Student: The target is an FMN-binding protein from Pseudomonadota, possibly just one domain of it: MLASTGWSYTADEKLKIESFLAQQFKQQTPKPARLWVNAEIKAGISKILSRPSNQLNYRYWQAQGKTIWLLDELGKERDITTAVVVKNNQIAAIKVIVYRESRGGEVQVPWFTDQFVGVQSGTNWQRNIDSISGATLSVNAMKKQAELALFLNEQLP

The starting design is a minibinder of 92 residues: MSSSSLVSVSVSVSELLDAEESEIPLRVGDDDDDDDDEVIVLTVKEFLDIMENISDNLKDGKYRFQDEEDEIIVKAFKEFYGKIKKEKKKKQ

In silico complex, binder last:
């Protein structure tokens, strides 16, 4: 068991990522960049995730006045891969790119994801984001991803 | 300059240690594939801070990459870190 090695997205997952980025940047997708985690950033990430941080860097794309963060967070048993679009220090969009479980997929629907639009760092997530019965773990993962993206974006020069 | 090195800089490691707060471009890439080179701009201080985090995560065996390119960059970072440690020993 390799509990701490890196991973790669599958070919299908890469296509979904590329398709979303192309849509967001109107076929003008910038080169990806990396935010490398140091001790100060690690402490902030660990607070947001309510667990020790184990990711060495975060991939993002920045152009046209916005930044898109590609994030993975455990739902119930599998990671949820989500793209979070940040503009003007607010969430402009949140999109589930890959959902890997049979239950809890309701986090993908617009009535849920639209609730994140306009949210800023420091929001009261419980008050501002209505949950989904039977999908609590996936909802919590989405809230963590949204808060994390806002935090990571603040770390950019 | 080594043809097998995963990282290169425009100045020597000795000069970098003398100007620790200056930013430098680190060119990272496999010697066999010049299309994969990435330029990462860091001060020596910033690099050492990142290496402390990388070392802690690797030591505990609890770390993640997002893709294979991250692994190449980390190997290059470890190579450069070794050069810095060797140069610091020479100056003591």
């Amino acid at each position: 068991m390799l509990a701490s090695t890196g991973w790669s997205y599958t070919a299908d997952e890469k296509l979904k990522i590329e398709s979303f980025l192309a849509q967001q940047f109107k076929q003008q997708t910038p080169k990806p960049a990396r935010l490398w985690v140091n001790a100060e950033i690690k402490a902030g990430i660990s607070k947001i995730l309510s667990r020790p941080s184990n990711q060495l860097n975060y991939r993002y794309w920045q152009a046209q006045g916005k930044t898109i963060w590609l994030l993975d967070e455990l739902g119930k048993e599998r990671d949820i891969t989500t793209a979070v679009v940040v503009k003007n220090n607010q969430i402009a969009a949140i999109k589930v790119i890959v959902y890997r479980e049979s239950r809890g997929g309701e986090v993908q629907v617009p009535w849920f994801t639209d609730q994140f639009v306009g949210v800023q760092s420091g929001t009261n997530w419980q008050r501002n984001i209505d949950s989904i019965s039977g999908a609590t773990l996936s909802v919590n993962a989405m809230k963590k991803q949204a808060e994390l993206a806002l935090f990571l974006n603040e770390q950019l020069p | 300059m080594s043809s097998s090195s995963l990282v290169s800089v425009s100045v020597s490691v000795s000069e970098l240690l003398d100007a620790e707060e200056s930013e430098i471009p680190l060119r990272v890439g496999d010697d066999d594939d010049d299309d994969d080179d990435e330029v990462i701009v860091l001060t020596v201080k910033e690099f050492l801070d990142i290496m402390e985090n990388i070392s802690d995560n690797l030591k505990d065996g609890k770390y993640r990459f997002q893709d294979e390119e991250d692994e190449i960059i980390v190997k290059a970072f470890k190579e450069f870190y070794g050069k810095i440690k060797k140069e610091k020993k020479k100056k003591q």

What is the site like?

Tutor: The target offers Trp36 on a strand and Leu56 on a loop, with Arg34, Asn57 and Arg59 on strands, Asn38 on a loop, and Ala39 and Lys42 in a helix. The binder meets them mainly with its second and third helices and the loop between. All structures and changes in binding here are computed, with nothing measured in the lab. Each mutant is compared with the working design, the best so far.

Student: What happens when the binder's leucine 58 goes to isoleucine?

Tutor: Predicted affinity holds about level. Neither side chain keeps a steady contact with the target from this spot in the second helix, so the swap has little to act on. Leu58 stays.

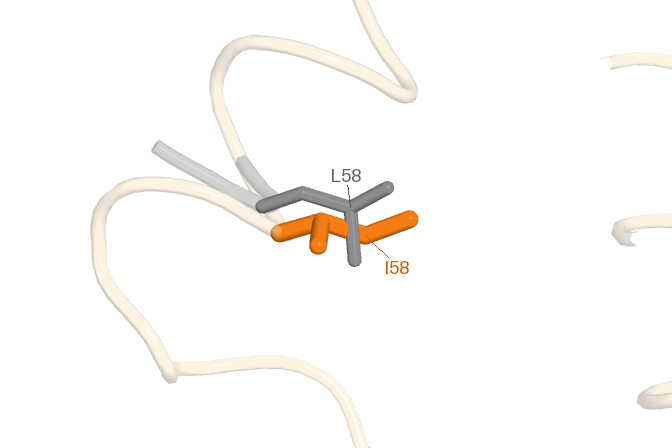
Leucine 58 to isoleucine, with the old side chain gray and the new one orange; target residues, blue in these close-ups, are too distant to appear. Dashes in these pictures mark polar contacts in a single prediction; a bond that most other predictions lack is treated as absent in the text.

Student: And asparagine 53 to phenylalanine, in the same helix?

Tutor: That is predicted to impair binding. Asn53 rests against the target's Val37 and Asn38, hydrogen bonding to the Val37 backbone and to Lys42. The mutant has no reliably modelled pose, but a bulky ring unable to make those bonds plausibly fits poorly. We keep Asn53.

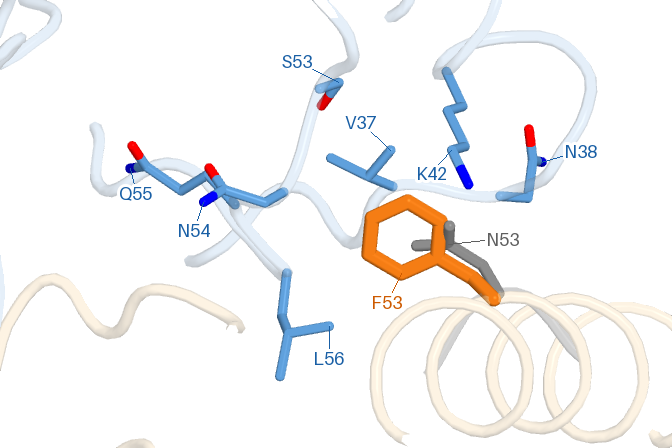
Asparagine 53 to phenylalanine, among target residues including Val37, Asn38 and Lys42.

Student: What about arginine 64 to methionine, in the binder's loop?

Tutor: The prediction hardly moves. Arg64 forms a salt bridge with the target's Asp79 and backbone hydrogen bonds with its Asn54 and Leu56, whereas methionine lies against its Gly6. New hydrogen bonds from the binder's Asn57 and Gln66 may compensate. Arg64 remains.

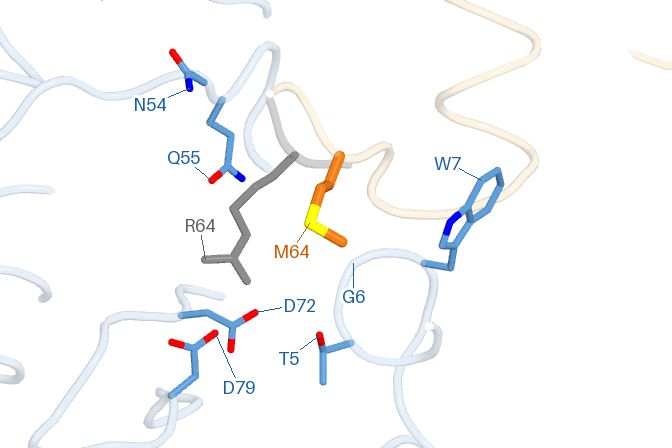
Arginine 64 to methionine, with target residues including Gly6, Asn54 and Asp79.

Student: How does isoleucine 50 to phenylalanine fare?

Tutor: It is about as likely to bind, by the model. Ile50, in the second helix, packs against the target's Trp36. With phenylalanine the binder shifts, and the ring meets the target's Val37, Asn38 and Leu56 instead. The binder's Ile40 reaches Trp36, but its Ile54 loses that contact and its Asn53 loses hydrogen bonds. The trade seems even, and Ile50 stays.

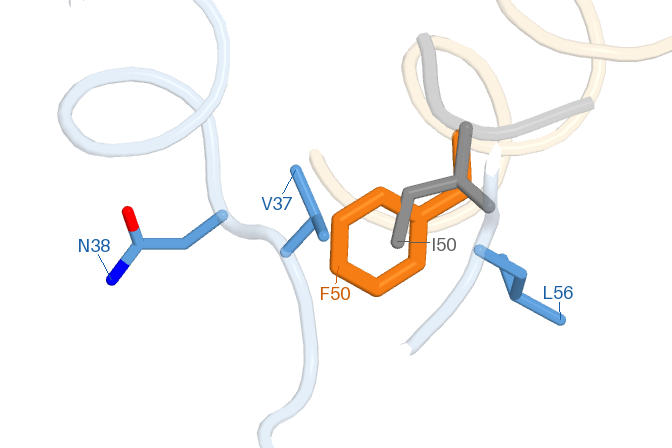
Isoleucine 50 to phenylalanine near the target's Val37, Asn38 and Leu56, with the old binder laid onto the new pose.

Student: Suppose aspartate 67 becomes asparagine.

Tutor: Predicted affinity falls. From the loop, Asp67 makes salt bridges with the target's Arg34 and Arg59. Asparagine is similar in shape but neutral, and only grazes the target's Trp7, Ser8 and Arg59. The binder's Ile54 also slips off Trp36. The charge probably matters, so Asp67 is retained.

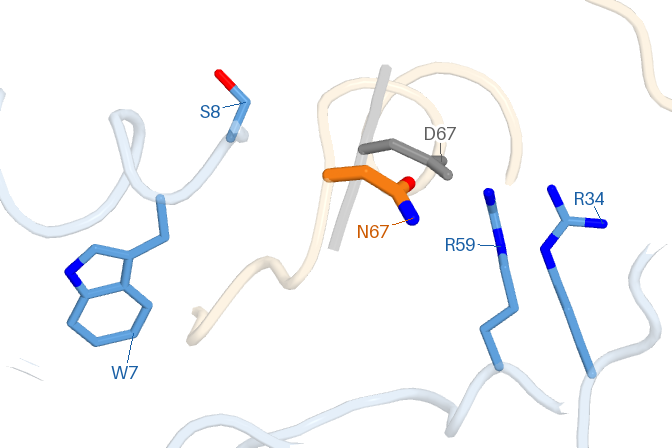
Aspartate 67 to asparagine, with the target's Trp7, Ser8, Arg34 and Arg59.

Student: What does isoleucine 50 to aspartate do?

Tutor: It brings a large predicted loss. A hydrophobic side chain against the target's Trp36 gives way to a short, charged one, and the model finds no dependable placement for the binder. Shielding a carboxylate from water is costly, which may be the reason. The change is dropped.

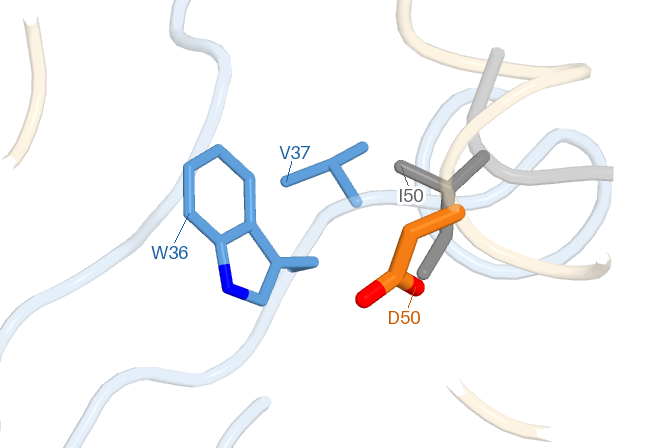
Isoleucine 50 to aspartate, beside the target's Trp36 and Val37.

Student: And glutamate 69 to aspartate, in the third helix?

Tutor: The two come out roughly even in the prediction. Glu69 forms a salt bridge with the target's Arg34, which the shorter aspartate scarcely reaches, and the binder's Ile54 loses touch with Trp36. That bridge looks dispensable, perhaps because other acidic residues are nearby. Glu69 stays.

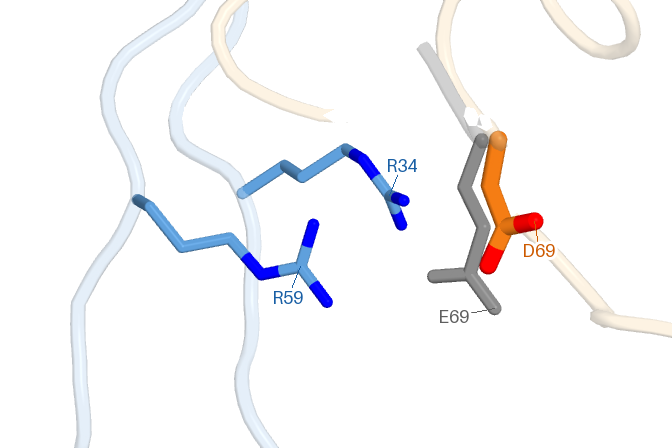
Glutamate 69 to aspartate, with the target's Arg34 and Arg59.

Student: How about valine 74 to glutamate?

Tutor: This mutant is less likely to bind, by the model. Val74, in the third helix, leans on the target's Trp36, while glutamate finds no lasting partner. The binder's Ile54 leaves Trp36 too. A new salt bridge from the binder's Asp56 to the target's Lys42 apparently cannot offset the lost packing. We keep Val74.

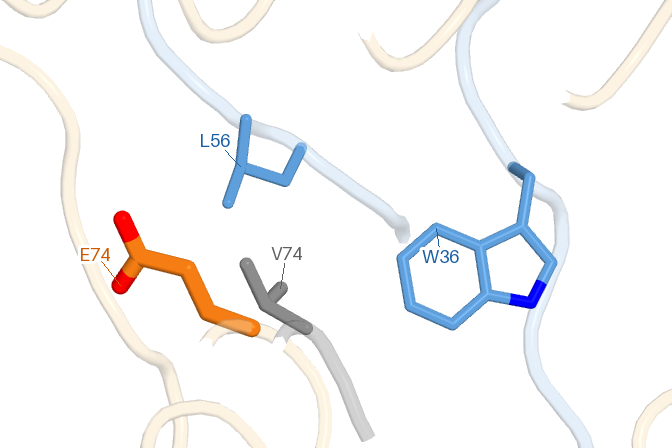
Valine 74 to glutamate, near the target's Trp36 and Leu56.

Student: What of isoleucine 50 to glutamate?

Tutor: It comes out far behind in the prediction, with no trustworthy pose to replace the one where Ile50 meets the target's Trp36. Since both acids fare badly and phenylalanine is tolerated, the position seems to need hydrophobic character more than an exact shape. Ile50 remains.

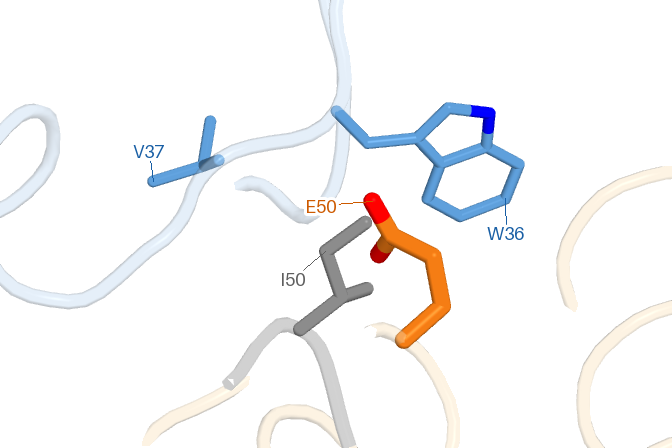
Isoleucine 50 to glutamate, beside the target's Trp36 and Val37.

Student: And phenylalanine 65 to proline?

Tutor: The model predicts impaired binding. Phe65 sits in the loop against the target's Leu56, and with proline the binder's placement becomes uncertain. Proline both removes the aromatic ring and constrains the backbone, and either could be responsible. Phe65 stays.

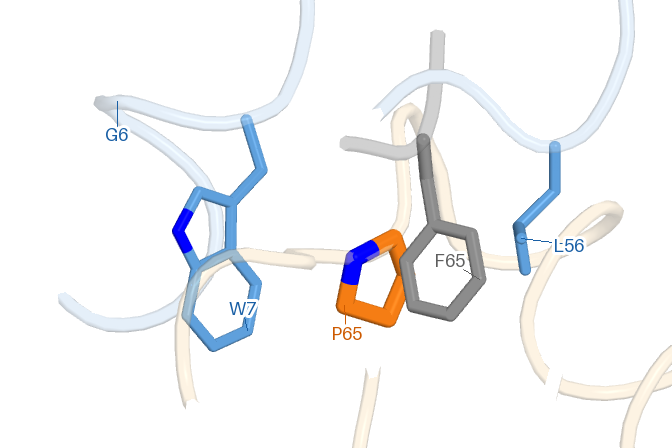
Phenylalanine 65 to proline, with the target's Gly6, Trp7 and Leu56.

Student: What follows from aspartate 70 to asparagine?

Tutor: A predicted loss. Asp70, in the third helix, lies against the target's Arg34, forms a salt bridge with it and hydrogen bonds to the target's Asn57. Asparagine hydrogen bonds to both but lacks the charge, which may be valuable near the target's arginines. The change is not kept.

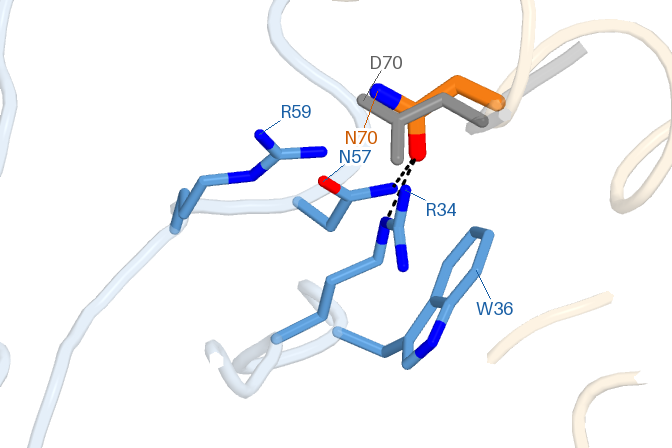
Aspartate 70 to asparagine, with the target's Arg34, Trp36, Asn57 and Arg59.

Student: How does glutamate 46 to asparagine turn out?

Tutor: Predicted affinity rises. Glu46, in the second helix, has no steady partner, whereas asparagine hydrogen bonds to the target's Asn38, a natural pairing of amides. The binder's Asp49 also settles against Asn38, and its Gln66 bonds to the target's Asn57. These additions seem to outweigh the contacts that the binder's Glu38 and Ile73 lose with Arg34. Asn46 joins the working design.

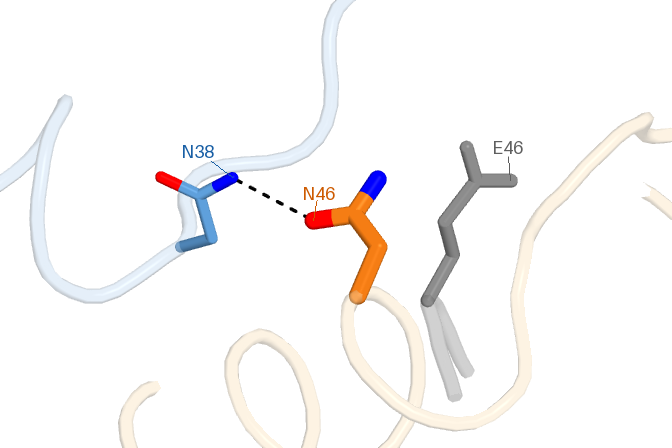
Glutamate 46 to asparagine, beside the target's Asn38.

Student: On that background, what about aspartate 70 to glutamate?

Tutor: It comes out ahead in the prediction. The longer side chain keeps the hydrogen bond to the target's Asn57 and now packs against that residue too. It gives up the salt bridge with Arg34, while the binder's Glu69 gains one with the target's Arg59. Glu70 is carried forward.

Student: Asparagine also loses the bridge to Arg34. Why the difference?

Tutor: That particular bridge cannot be the whole explanation. Glutamate preserves the negative charge beside a basic patch and adds reach, and asparagine does neither, so I infer that charge and fit matter more than the exact partner.

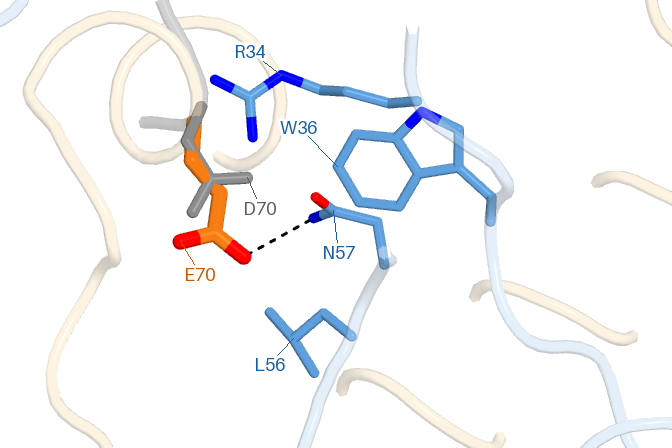
Aspartate 70 to glutamate, with the target's Arg34, Trp36, Leu56 and Asn57.

Student: And aspartate 49 to serine, in the second helix?

Tutor: The mutant is more likely to bind, by the model, and becomes the working design. Both side chains rest on the target's Asn38 and hydrogen bond to the backbone of its Ala39, so the contacts do not explain the gain. A small neutral group might simply be easier to accommodate.

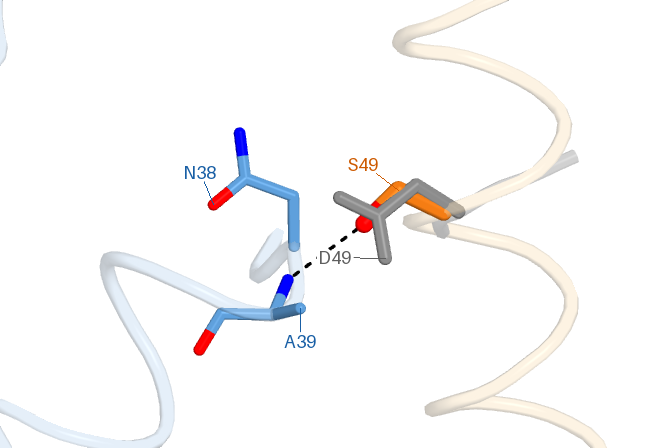
Aspartate 49 to serine, beside the target's Asn38 and Ala39.

Student: What happens with isoleucine 54 to serine?

Tutor: Predicted affinity drops. From the second helix, Ile54 packs against the target's Trp36 and Leu56, but serine only brushes Leu56. Nearby hydrogen bonds rearrange, and the binder's Asp56 loses its salt bridge with the target's Lys42. Serine is probably too small and polar for this spot, so Ile54 stays.

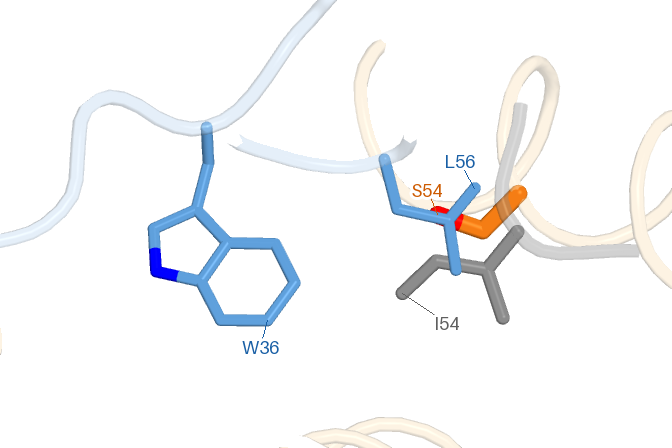
Isoleucine 54 to serine, with the target's Trp36 and Leu56.

Student: Which design is best overall?

Tutor: The one combining glutamate 46 to asparagine, aspartate 49 to serine and aspartate 70 to glutamate. It comes out far ahead of the start in the prediction, with a confidently modelled interface.

Its sequence is: MSSSSLVSVSVSVSELLDAEESEIPLRVGDDDDDDDDEVIVLTVKNFLSIMENISDNLKDGKYRFQDEEEEIIVKAFKEFYGKIKKEKKKKQ

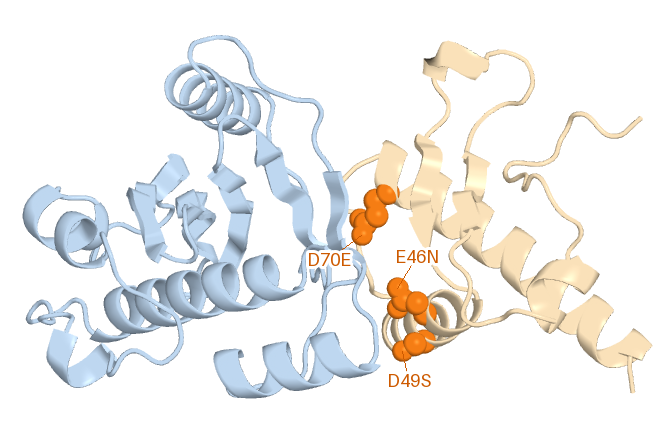
The whole final complex, with the target pale blue, the binder pale orange and the side chains that differ from the start as orange spheres.

Student: So what does this target want from a binder?

Tutor: The predictions favor hydrophobic side chains around the target's Trp36 and Leu56. The binder's Ile50, Ile54 and Val74 supply them, alongside Tyr63, Ile73 and Phe77, which are not varied here. They favor negative charge near the target's Arg34 and Arg59, with aspartate at binder position 67 and glutamate at 70, where it packs on the target's Asn57. Along the target's Asn38, Ala39 and Lys42, they favor compact, neutral hydrogen bonders: the binder's Asn46, Ser49 and Asn53.

Binder positions 58, 64 and 69 tolerate the changes tried. The predictions argue against acids at 74 and especially 50, serine at 54, a bulky ring at 53, proline in place of Phe65, and removing the charge at 67 or 70.